# Substitutions in a minibinder against ribonuclease VapC

The target was ribonuclease VapC from the Microgenomates group.

Target sequence: MKSVLIDTCAYSHLLHKHVLLQEIIENADKVYLSPIVIGELLAGFKKGSREKNNTDILENFIGKFATLCEVTYETAEIYSDVYTKLRKQGAPIPINDVWIAAQCIELGAKLLTFDKHFANIPGLRVWFGASPVCK

Starting binder sequence: MKEISEAEFLKMLRARFRKDMPVVRRQFPKLSRSEALRLFEREALRFMRKVRARGGTVTADDAELMIDYVFDMLYDQAEEERARQ

Predicted starting complex, target first:
């Protein structure tokens, strides 16, 4: 299995020792994190009481396990295609998720997510995790 | 929390195998249907058991992800094997 991009919820499950996800990530050739996902995580940490600790954990994860992916002109081209297709279908998803999907398509990676909204995106390869609690 | 049995897991795997048959034939042209099914069942059970041995819980929802992963892994391995020829 070559490359996986994880979203905000998948990252949280990895920290809470979701064994299936850990096994998948450990067998991947590359694990990507998007700057958009990182921004969502950091913003969430600012709302809680453990910002410093959570930020340190994220930085360690990036330093040991993940590759940061870049937002490029090609990313923007893919974003525009996805955005317009979803709008025509009457099935918009959050703007951040459109960017995350565009990056995943650009990289040819599997998106590991708990959010079924991604199922409607053409060209996106997805592994859906179990969704007992994730919003 | 609803853990599934190995029998229920294999039932789900067989349903996916039937759906994926055109891809299975392309990726494993030298295997019969039954030989390919036994390979997929063996690898899927190995993965489920590995997750459980690490202390993981496998629900029916987890099983969908496991099956997707195992199919993709086996297809990647078949493609790599052909590339070495």
């Amino acid at each position: 299995m070559k490359s996986v991009l994880i979203d905000t919820c998948a990252y949280s499950h990895l920290l809470h020792k979701h064994v299936l996800l850990q096994e998948i990530i450990e067998n991947a050739d590359k694990v990507y994190l998007s700057p958009i996902v990182i921004g969502e995580l950091l913003a969430g940490f600012k709302k809680g009481s453990r910002e410093k600790n959570n930020t340190d954990i994220l930085e360690n994860f990036i330093g040991k396990f993940a590759t940061l992916c870049e937002v490029t002109y090609e990313t923007a081209e893919i974003y525009s295609d996805v955005y317009t297709k979803l709008r025509k279908q009457g099935a918009p998803i959050p703007i951040n998720d459109v960017w995350i999907a565009a990056q995943c398509i650009e990289l040819g990676a599997k998106l590991l997510t708990f959010d079924k909204h991604f199922a409607n995106i053409p060209g996106l390869r997805v592994w859906f995790g179990a969704s007992p609690v994730c919003k | 929390m609803k853990e599934i049995s190995e029998a229920e897991f294999l039932k789900m795997l067989r349903a996916r195998f039937r759906k994926d048959m055109p891809v299975v034939r392309r990726q494993f042209p030298k295997l019969s249907r039954s030989e390919a099914l036994r390979l997929f069942e063996r690898e899927a059970l190995r993965f489920m058991r590995k997750v459980r041995a690490r202390g993981g819980t496998v629900t029916a929802d987890d099983a969908e992800l496991m099956i997707d992963y195992v199919f993709d892994m086996l297809y990647d391995q078949a493609e790599e094997e052909r590339a070495r020829q």

Nothing was tested at the bench; every structure and every effect on binding is a model's prediction.

## F47I/D61E/Y69P

F47I/D61E/Y69P came out far behind the starting design in the prediction, with no reliable placement on the target. Binder F47 had rested against target L20 and E23, D61 against target A130, and Y69 against target I24 and W127. Proline removed an aromatic ring and probably distorted helix 3, though its effect was not isolated.

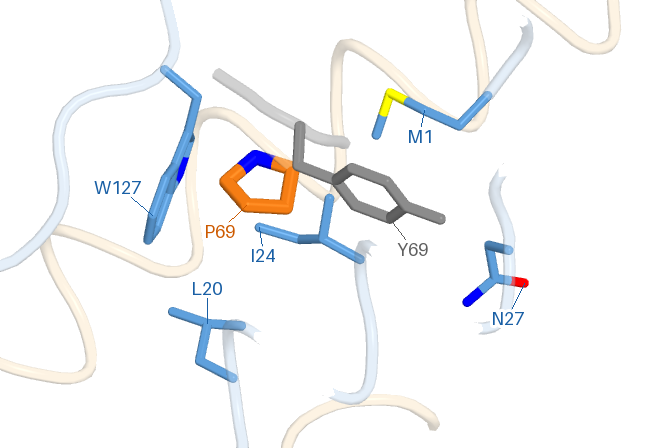
Y69P beside target I24 and W127, with the old side chain gray, the new one orange and target residues blue. These views use one predicted model apiece and draw its polar contacts as dashes; only those that persist from model to model count as bonds in the text.

## K50H/R54F/D62M/Y69H

K50H/R54F/D62M/Y69H was predicted to be very harmful, and no convincing complex emerged. Binder K50 had formed a salt bridge with target E23, while R54 paired with target E23 and E26 and hydrogen-bonded to Q22. Phenylalanine and a mostly neutral histidine would be poor partners for that acidic patch.

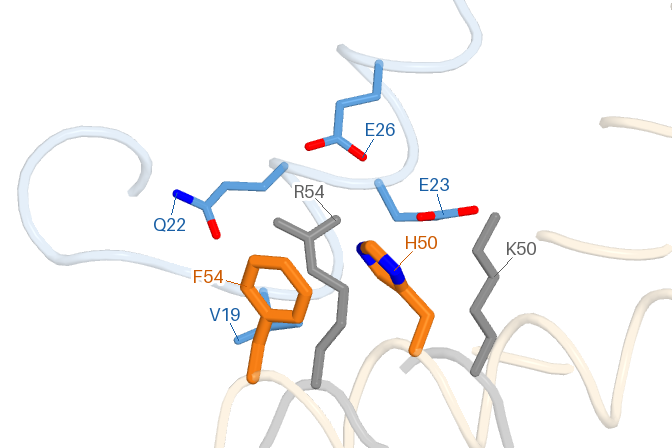
R54F and K50H with target V19, Q22, E23 and E26.

## K50R/Y69F/D72E

The prediction put K50R/Y69F/D72E behind the starting design. Binder R50 kept the salt bridge to target E23, but F69 exchanged target W127 for A28, and E72 left target K110 and W127 for K2 and R125. Although binder D68 picked up target K110, binder F47 and V51 lost target L20, suggesting a shift that cost hydrophobic packing.

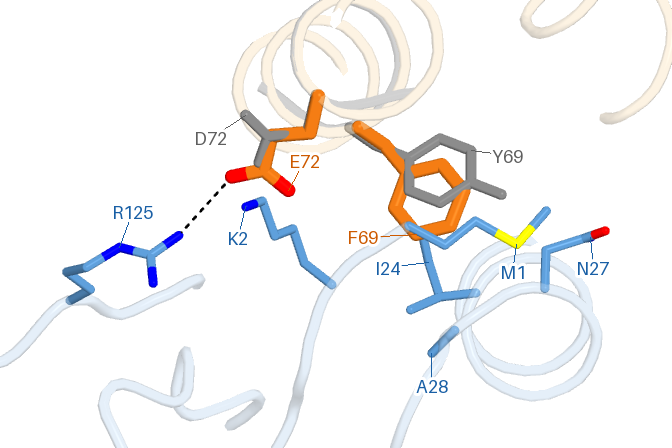
Y69F and D72E near target K2, I24, A28 and R125, with the old binder laid onto the new pose.

## M1Q/T59P/M66L

M1Q/T59P/M66L was predicted to be helpful and became the current lead. Binder L66 lay against target L20 as methionine had, Q1 grazed target S131, and P59 made no lasting contact. Binder D62 gained a hydrogen bond to target H18. Proline may have stiffened the loop carrying D62, or the less flexible leucine may have fitted better.

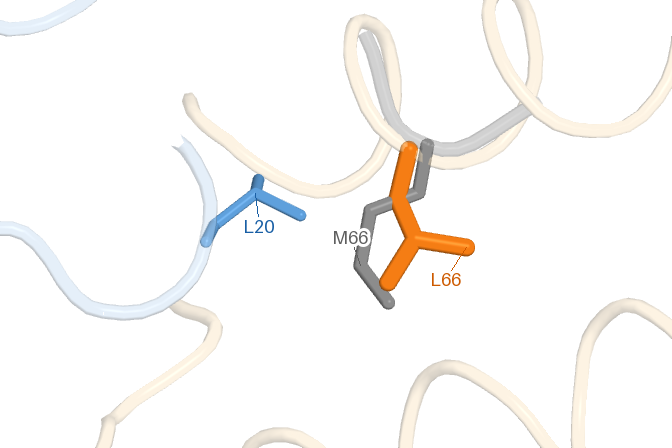
M66L beside target L20.

## K50Y/Y69A/M73I/D76E

K50Y/Y69A/M73I/D76E fell far behind the current lead in the prediction and could not be placed reliably. Tyrosine removed a positive charge facing target E23, and alanine removed the ring that had covered target M1, I24 and W127. Either loss seemed more serious than the conservative changes at binder positions 73 and 76.

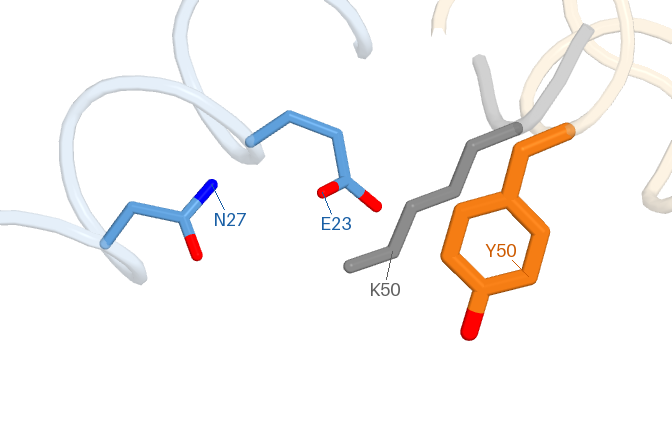
K50Y near target E23 and N27, with the candidate laid onto the earlier design's pose.

## K50R/T57I/E64G/D76A

K50R/T57I/E64G/D76A came out ahead in the prediction, and all four substitutions joined the current lead. Binder R50 retained the salt bridge to target E23, I57 brushed target L20, and A76 gave up target K2 for a glancing contact with M1. Position 64 had no steady partner before or after.

The gains lay in the loop, where binder P59 and D61 settled against target S131 and D62 hydrogen-bonded to the backbone of target A130. Glycine nearby may have let the loop adjust, but no substitution could be credited alone.

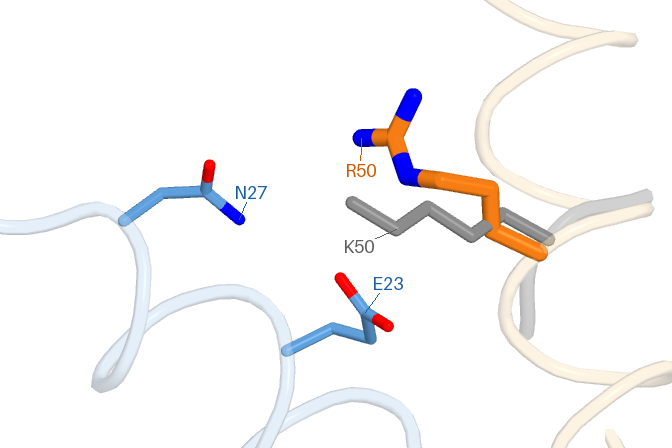
K50R with target E23 and N27.

## Q1M/P59D/M73E

The model predicted Q1M/P59D/M73E to be strongly harmful. Binder positions 1 and 59 lost target P132 and S131, respectively, while E73 only skimmed target K2. Binder D61 also left S131 and D62 lost its bond to the target A130 backbone, as might happen if proline had been holding the loop in shape.

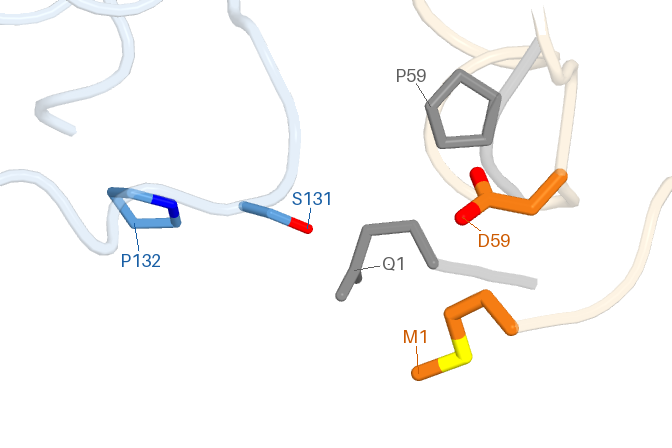
Q1M and P59D near target S131 and P132.

## Q1E/L45M/L66I/A76D

Q1E/L45M/L66I/A76D trailed the current lead by a wide predicted margin. Binder E1 lost target P132, M45 stayed off the interface, and I66 still met target L20. The restored D76 approached target K2, K110 and R125 without forming a salt bridge. Binder P59 and D61 withdrew from target S131, for reasons the contacts did not reveal.

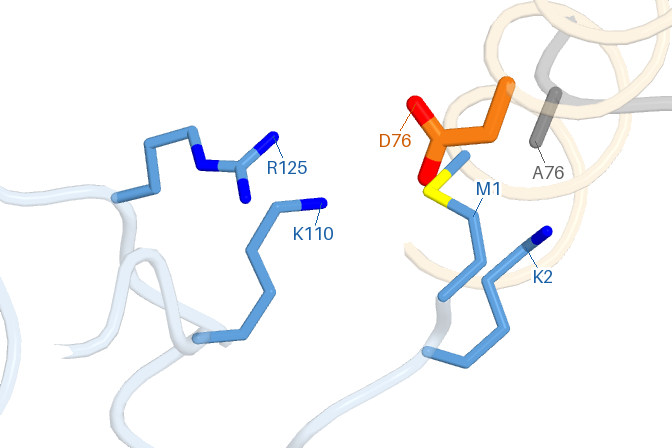
A76D with target M1, K2, K110 and R125.

## F47L/V51I/L66E/D72L

F47L/V51I/L66E/D72L was predicted to do considerable harm, leaving no dependable binding mode. Binder E66 put a charge where leucine had met target L20, while L72 could form neither aspartate's salt bridge to target K110 nor its hydrogen bond to W127. Both mismatches in polarity plausibly contributed.

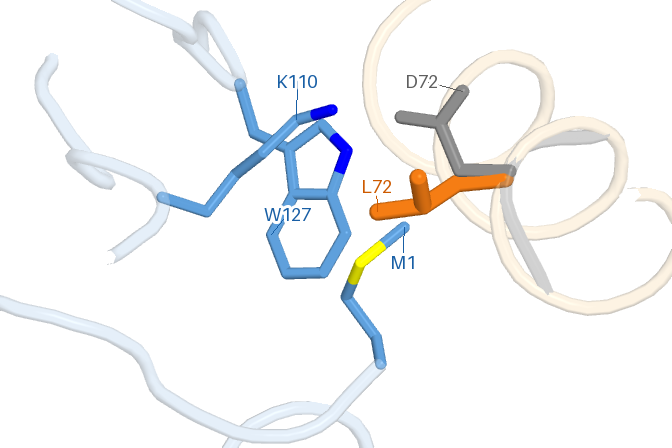
D72L near target M1, K110 and W127, with the candidate superimposed on the earlier design's pose.

## Q1K/R54D/D62A/Y69M

Q1K/R54D/D62A/Y69M landed far behind in the prediction, its position on the target unresolved. In the current lead's arrangement, binder D54 would face like charges on target E23 and E26. Alanine also removed the D62 carboxylate, which had hydrogen-bonded to target H18, S131 and the backbone of A130 and S131.

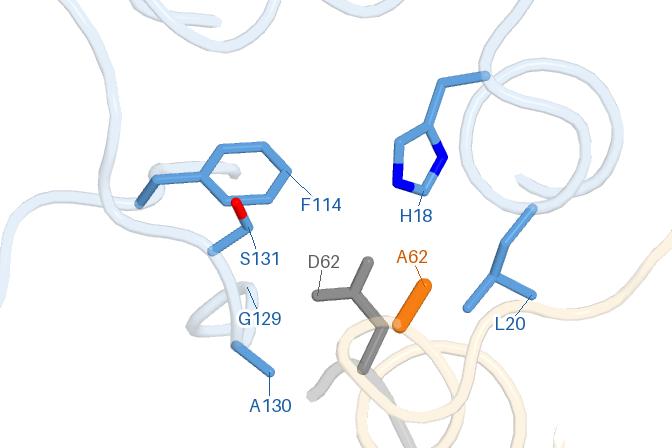
D62A with target H18, A130 and S131.

## R54K/P59D/D62E

R54K/P59D/D62E was very harmful in the prediction. Binder K54 preserved the salt bridges to target E23 and E26 but lost V19, and D59 lost target S131. Binder E62 still bonded to target H18, yet lay against L20 instead of engaging A130 and S131. Conserving charge evidently did not guarantee the fit.

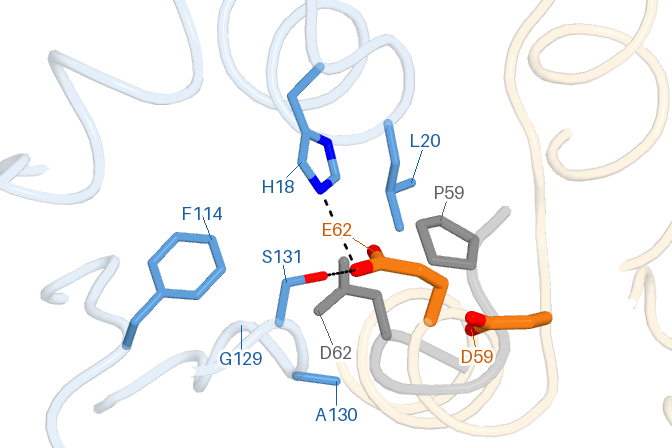
D62E and P59D near target H18, L20, A130 and S131.

## Q1L/L65F/Y69Q

The model placed Q1L/L65F/Y69Q far behind and found no credible complex. Binder L65 had nestled among target L20, I24, W127, F128 and G129, where phenylalanine may have been too bulky. Glutamine at binder position 69 also offered less hydrophobic surface to target I24 and W127.

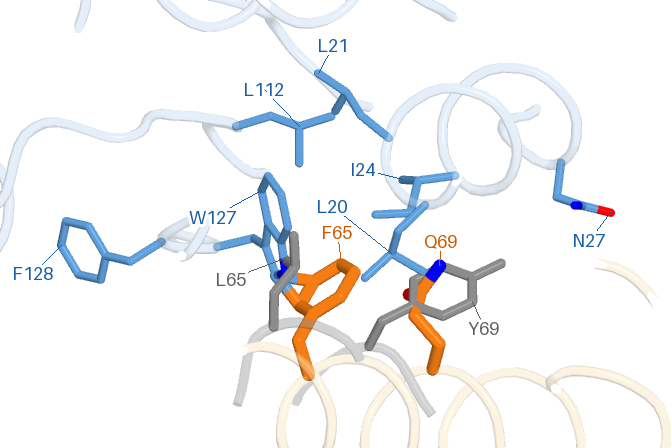
L65F and Y69Q with target L20, I24, W127 and F128.

## R50K/R54K/D62E/D68Y

R50K/R54K/D62E/D68Y was predicted to be highly harmful. Both lysines kept their salt bridges, binder E62 kept aspartate's hydrogen bonds, and Y68 leaned on target K110 and W127. However, binder K54 lost target V19, L65 lost target L20, and P59 and D61 lost target S131. These scattered packing losses may have outweighed the new aromatic contact.

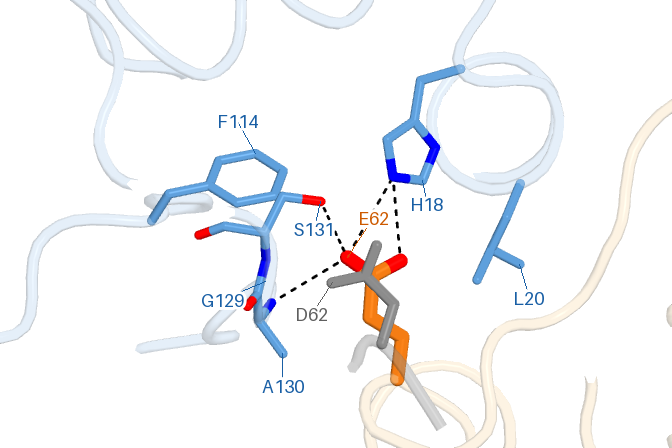
D62E with target H18, G129, A130 and S131.

## F47R/I57Y/P59Y/D62T

F47R/I57Y/P59Y/D62T dropped far behind in the prediction, without a well-defined complex. Arginine brought charge to where binder F47 had covered target L20 and I24. The binder loop also lost its proline and the D62 carboxylate, probably compromising both its shape and its hydrogen bonding.

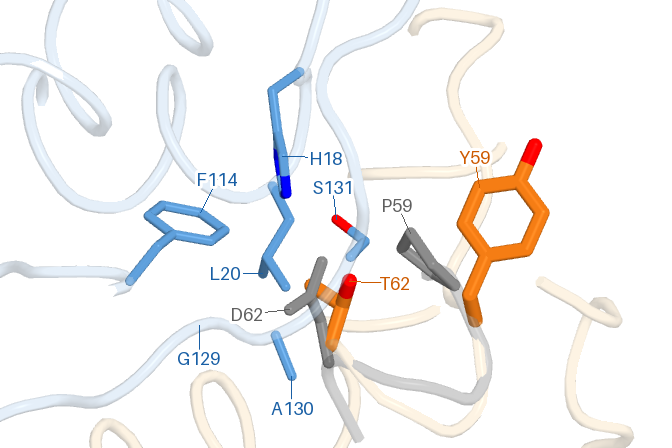
D62T and P59Y near target H18, A130 and S131, with the candidate overlaid on the earlier design's pose.

## K2P/L13F/P59T

K2P/L13F/P59T was strongly harmful according to the model. Binder positions 2 and 13 had no persistent target contact either way. With threonine back at 59, that residue and binder D61 left target S131, and D62 lost its bonds to the target backbone. This again pointed to proline organizing the loop, although effects on the binder's fold remained possible.

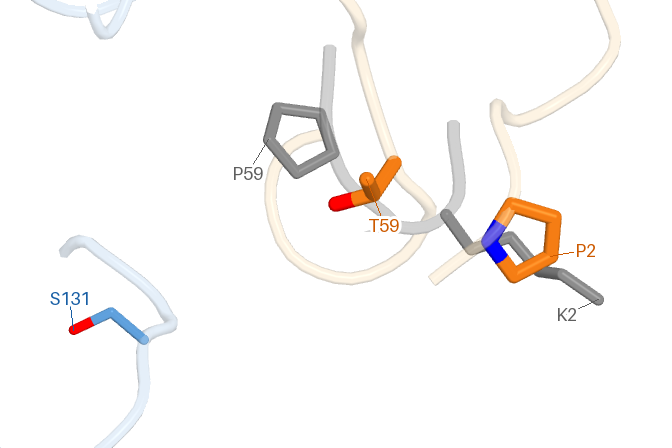
P59T and K2P, shown with target S131.

## D62A/L66K/Y69F/D72N

The prediction left D62A/L66K/Y69F/D72N far behind, with no trustworthy placement. Binder A62 had no side chain capable of hydrogen bonding, K66 offered a charge to the hydrophobic target L20, and N72 could not form a salt bridge with target K110. Any of these might have been costly.

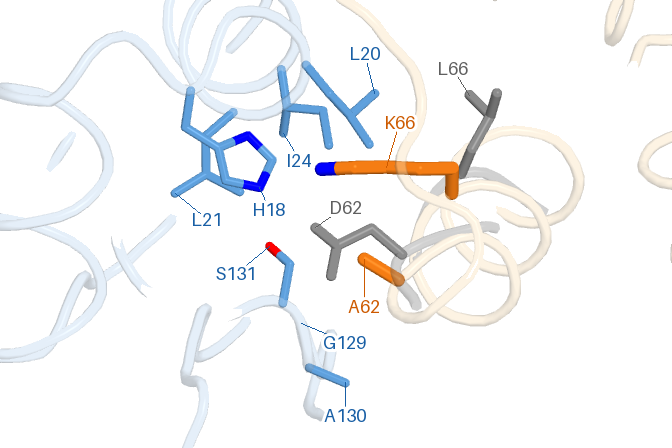
D62A and L66K near target H18, L20 and S131, with the candidate laid onto the earlier design's pose.

## V51L/D62R/L66V

V51L/D62R/L66V was predicted to be severely harmful, and its binding geometry was uncertain. A long, positive arginine probably could not replace the compact binder D62 between target H18 and S131. The other substitutions stayed hydrophobic but reshaped side chains that had met target L20.

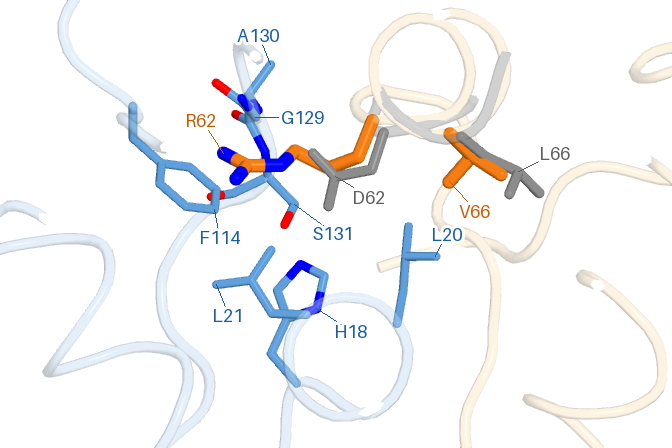
D62R and L66V near target H18, L20 and S131, with the candidate superimposed on the earlier design's pose.

## F47I/I57T/P59D

F47I/I57T/P59D came out a long way behind in the prediction. Binder I47 only grazed target E23 and lost L20 and I24, presumably lacking the ring's reach. Binder T57 and D59 held no steady contacts, and D62 again let go of the backbone of target A130 and S131.

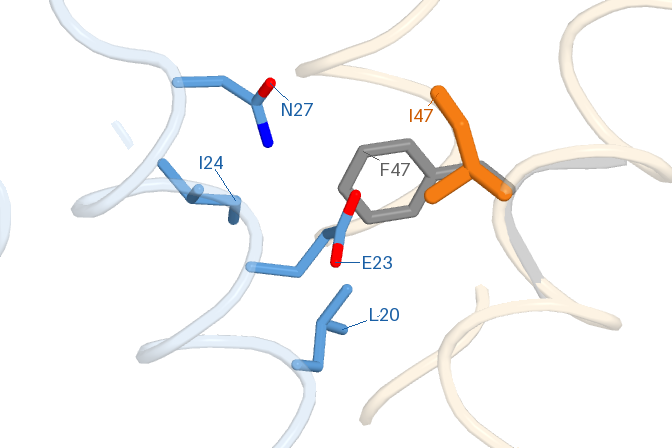
F47I with target L20, E23, I24 and N27.

## F47Q/V51I/L65I/M73Q

The model judged F47Q/V51I/L65I/M73Q very harmful and could not seat the candidate convincingly. Binder Q47 offered a polar amide to target L20 and I24. Isoleucine, branching closer to the backbone than leucine, may also have fitted poorly where binder L65 had lain between target L20 and W127.

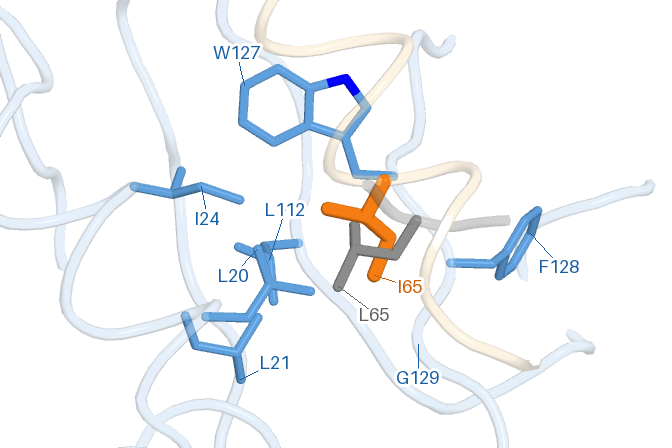
L65I among target L20, I24, W127, F128 and G129.

## M1Q/K50R/T57I/T59P/E64G/M66L/D76A

The best design combined M1Q/T59P/M66L with K50R/T57I/E64G/D76A. It came out far ahead of the starting design in the prediction, with a confidently modelled interface.

Final binder sequence: QKEISEAEFLKMLRARFRKDMPVVRRQFPKLSRSEALRLFEREALRFMRRVRARGGIVPADDAGLLIDYVFDMLYAQAEEERARQ

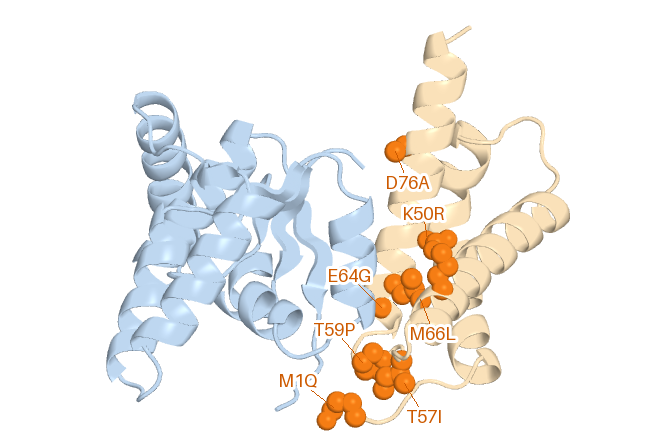
The whole final complex, with the target pale blue, the binder pale orange and side chains that differ from the start as orange spheres.

## What the predictions favored for this target

Because substitutions always came in groups, preferences at single positions were inferences. At the centre, the predictions favored hydrophobic cover for target V19, L20, I24 and W127: aromatic rings at binder positions 47 and 69, valine at 51, and leucines at 65 and 66.

Around that core they favored complementary charges, with binder R50 and R54 facing the acidic patch of target E23 and E26, and binder D72 engaging target K110 and W127. At the edges, binder E80 paired with target K2 and binder Q1 touched target P132.

Both predicted improvements coincided with new hydrogen bonds from binder D62. The favored loop had proline at 59 and this short carboxylate at 62, reaching target H18, A130 and S131. Every candidate that replaced either residue fell far behind. The predictions also argued against polar or charged side chains in the hydrophobic core, removal of the positive charges at 50 and 54, and the assumption that a swap of like charge would preserve the surrounding packing.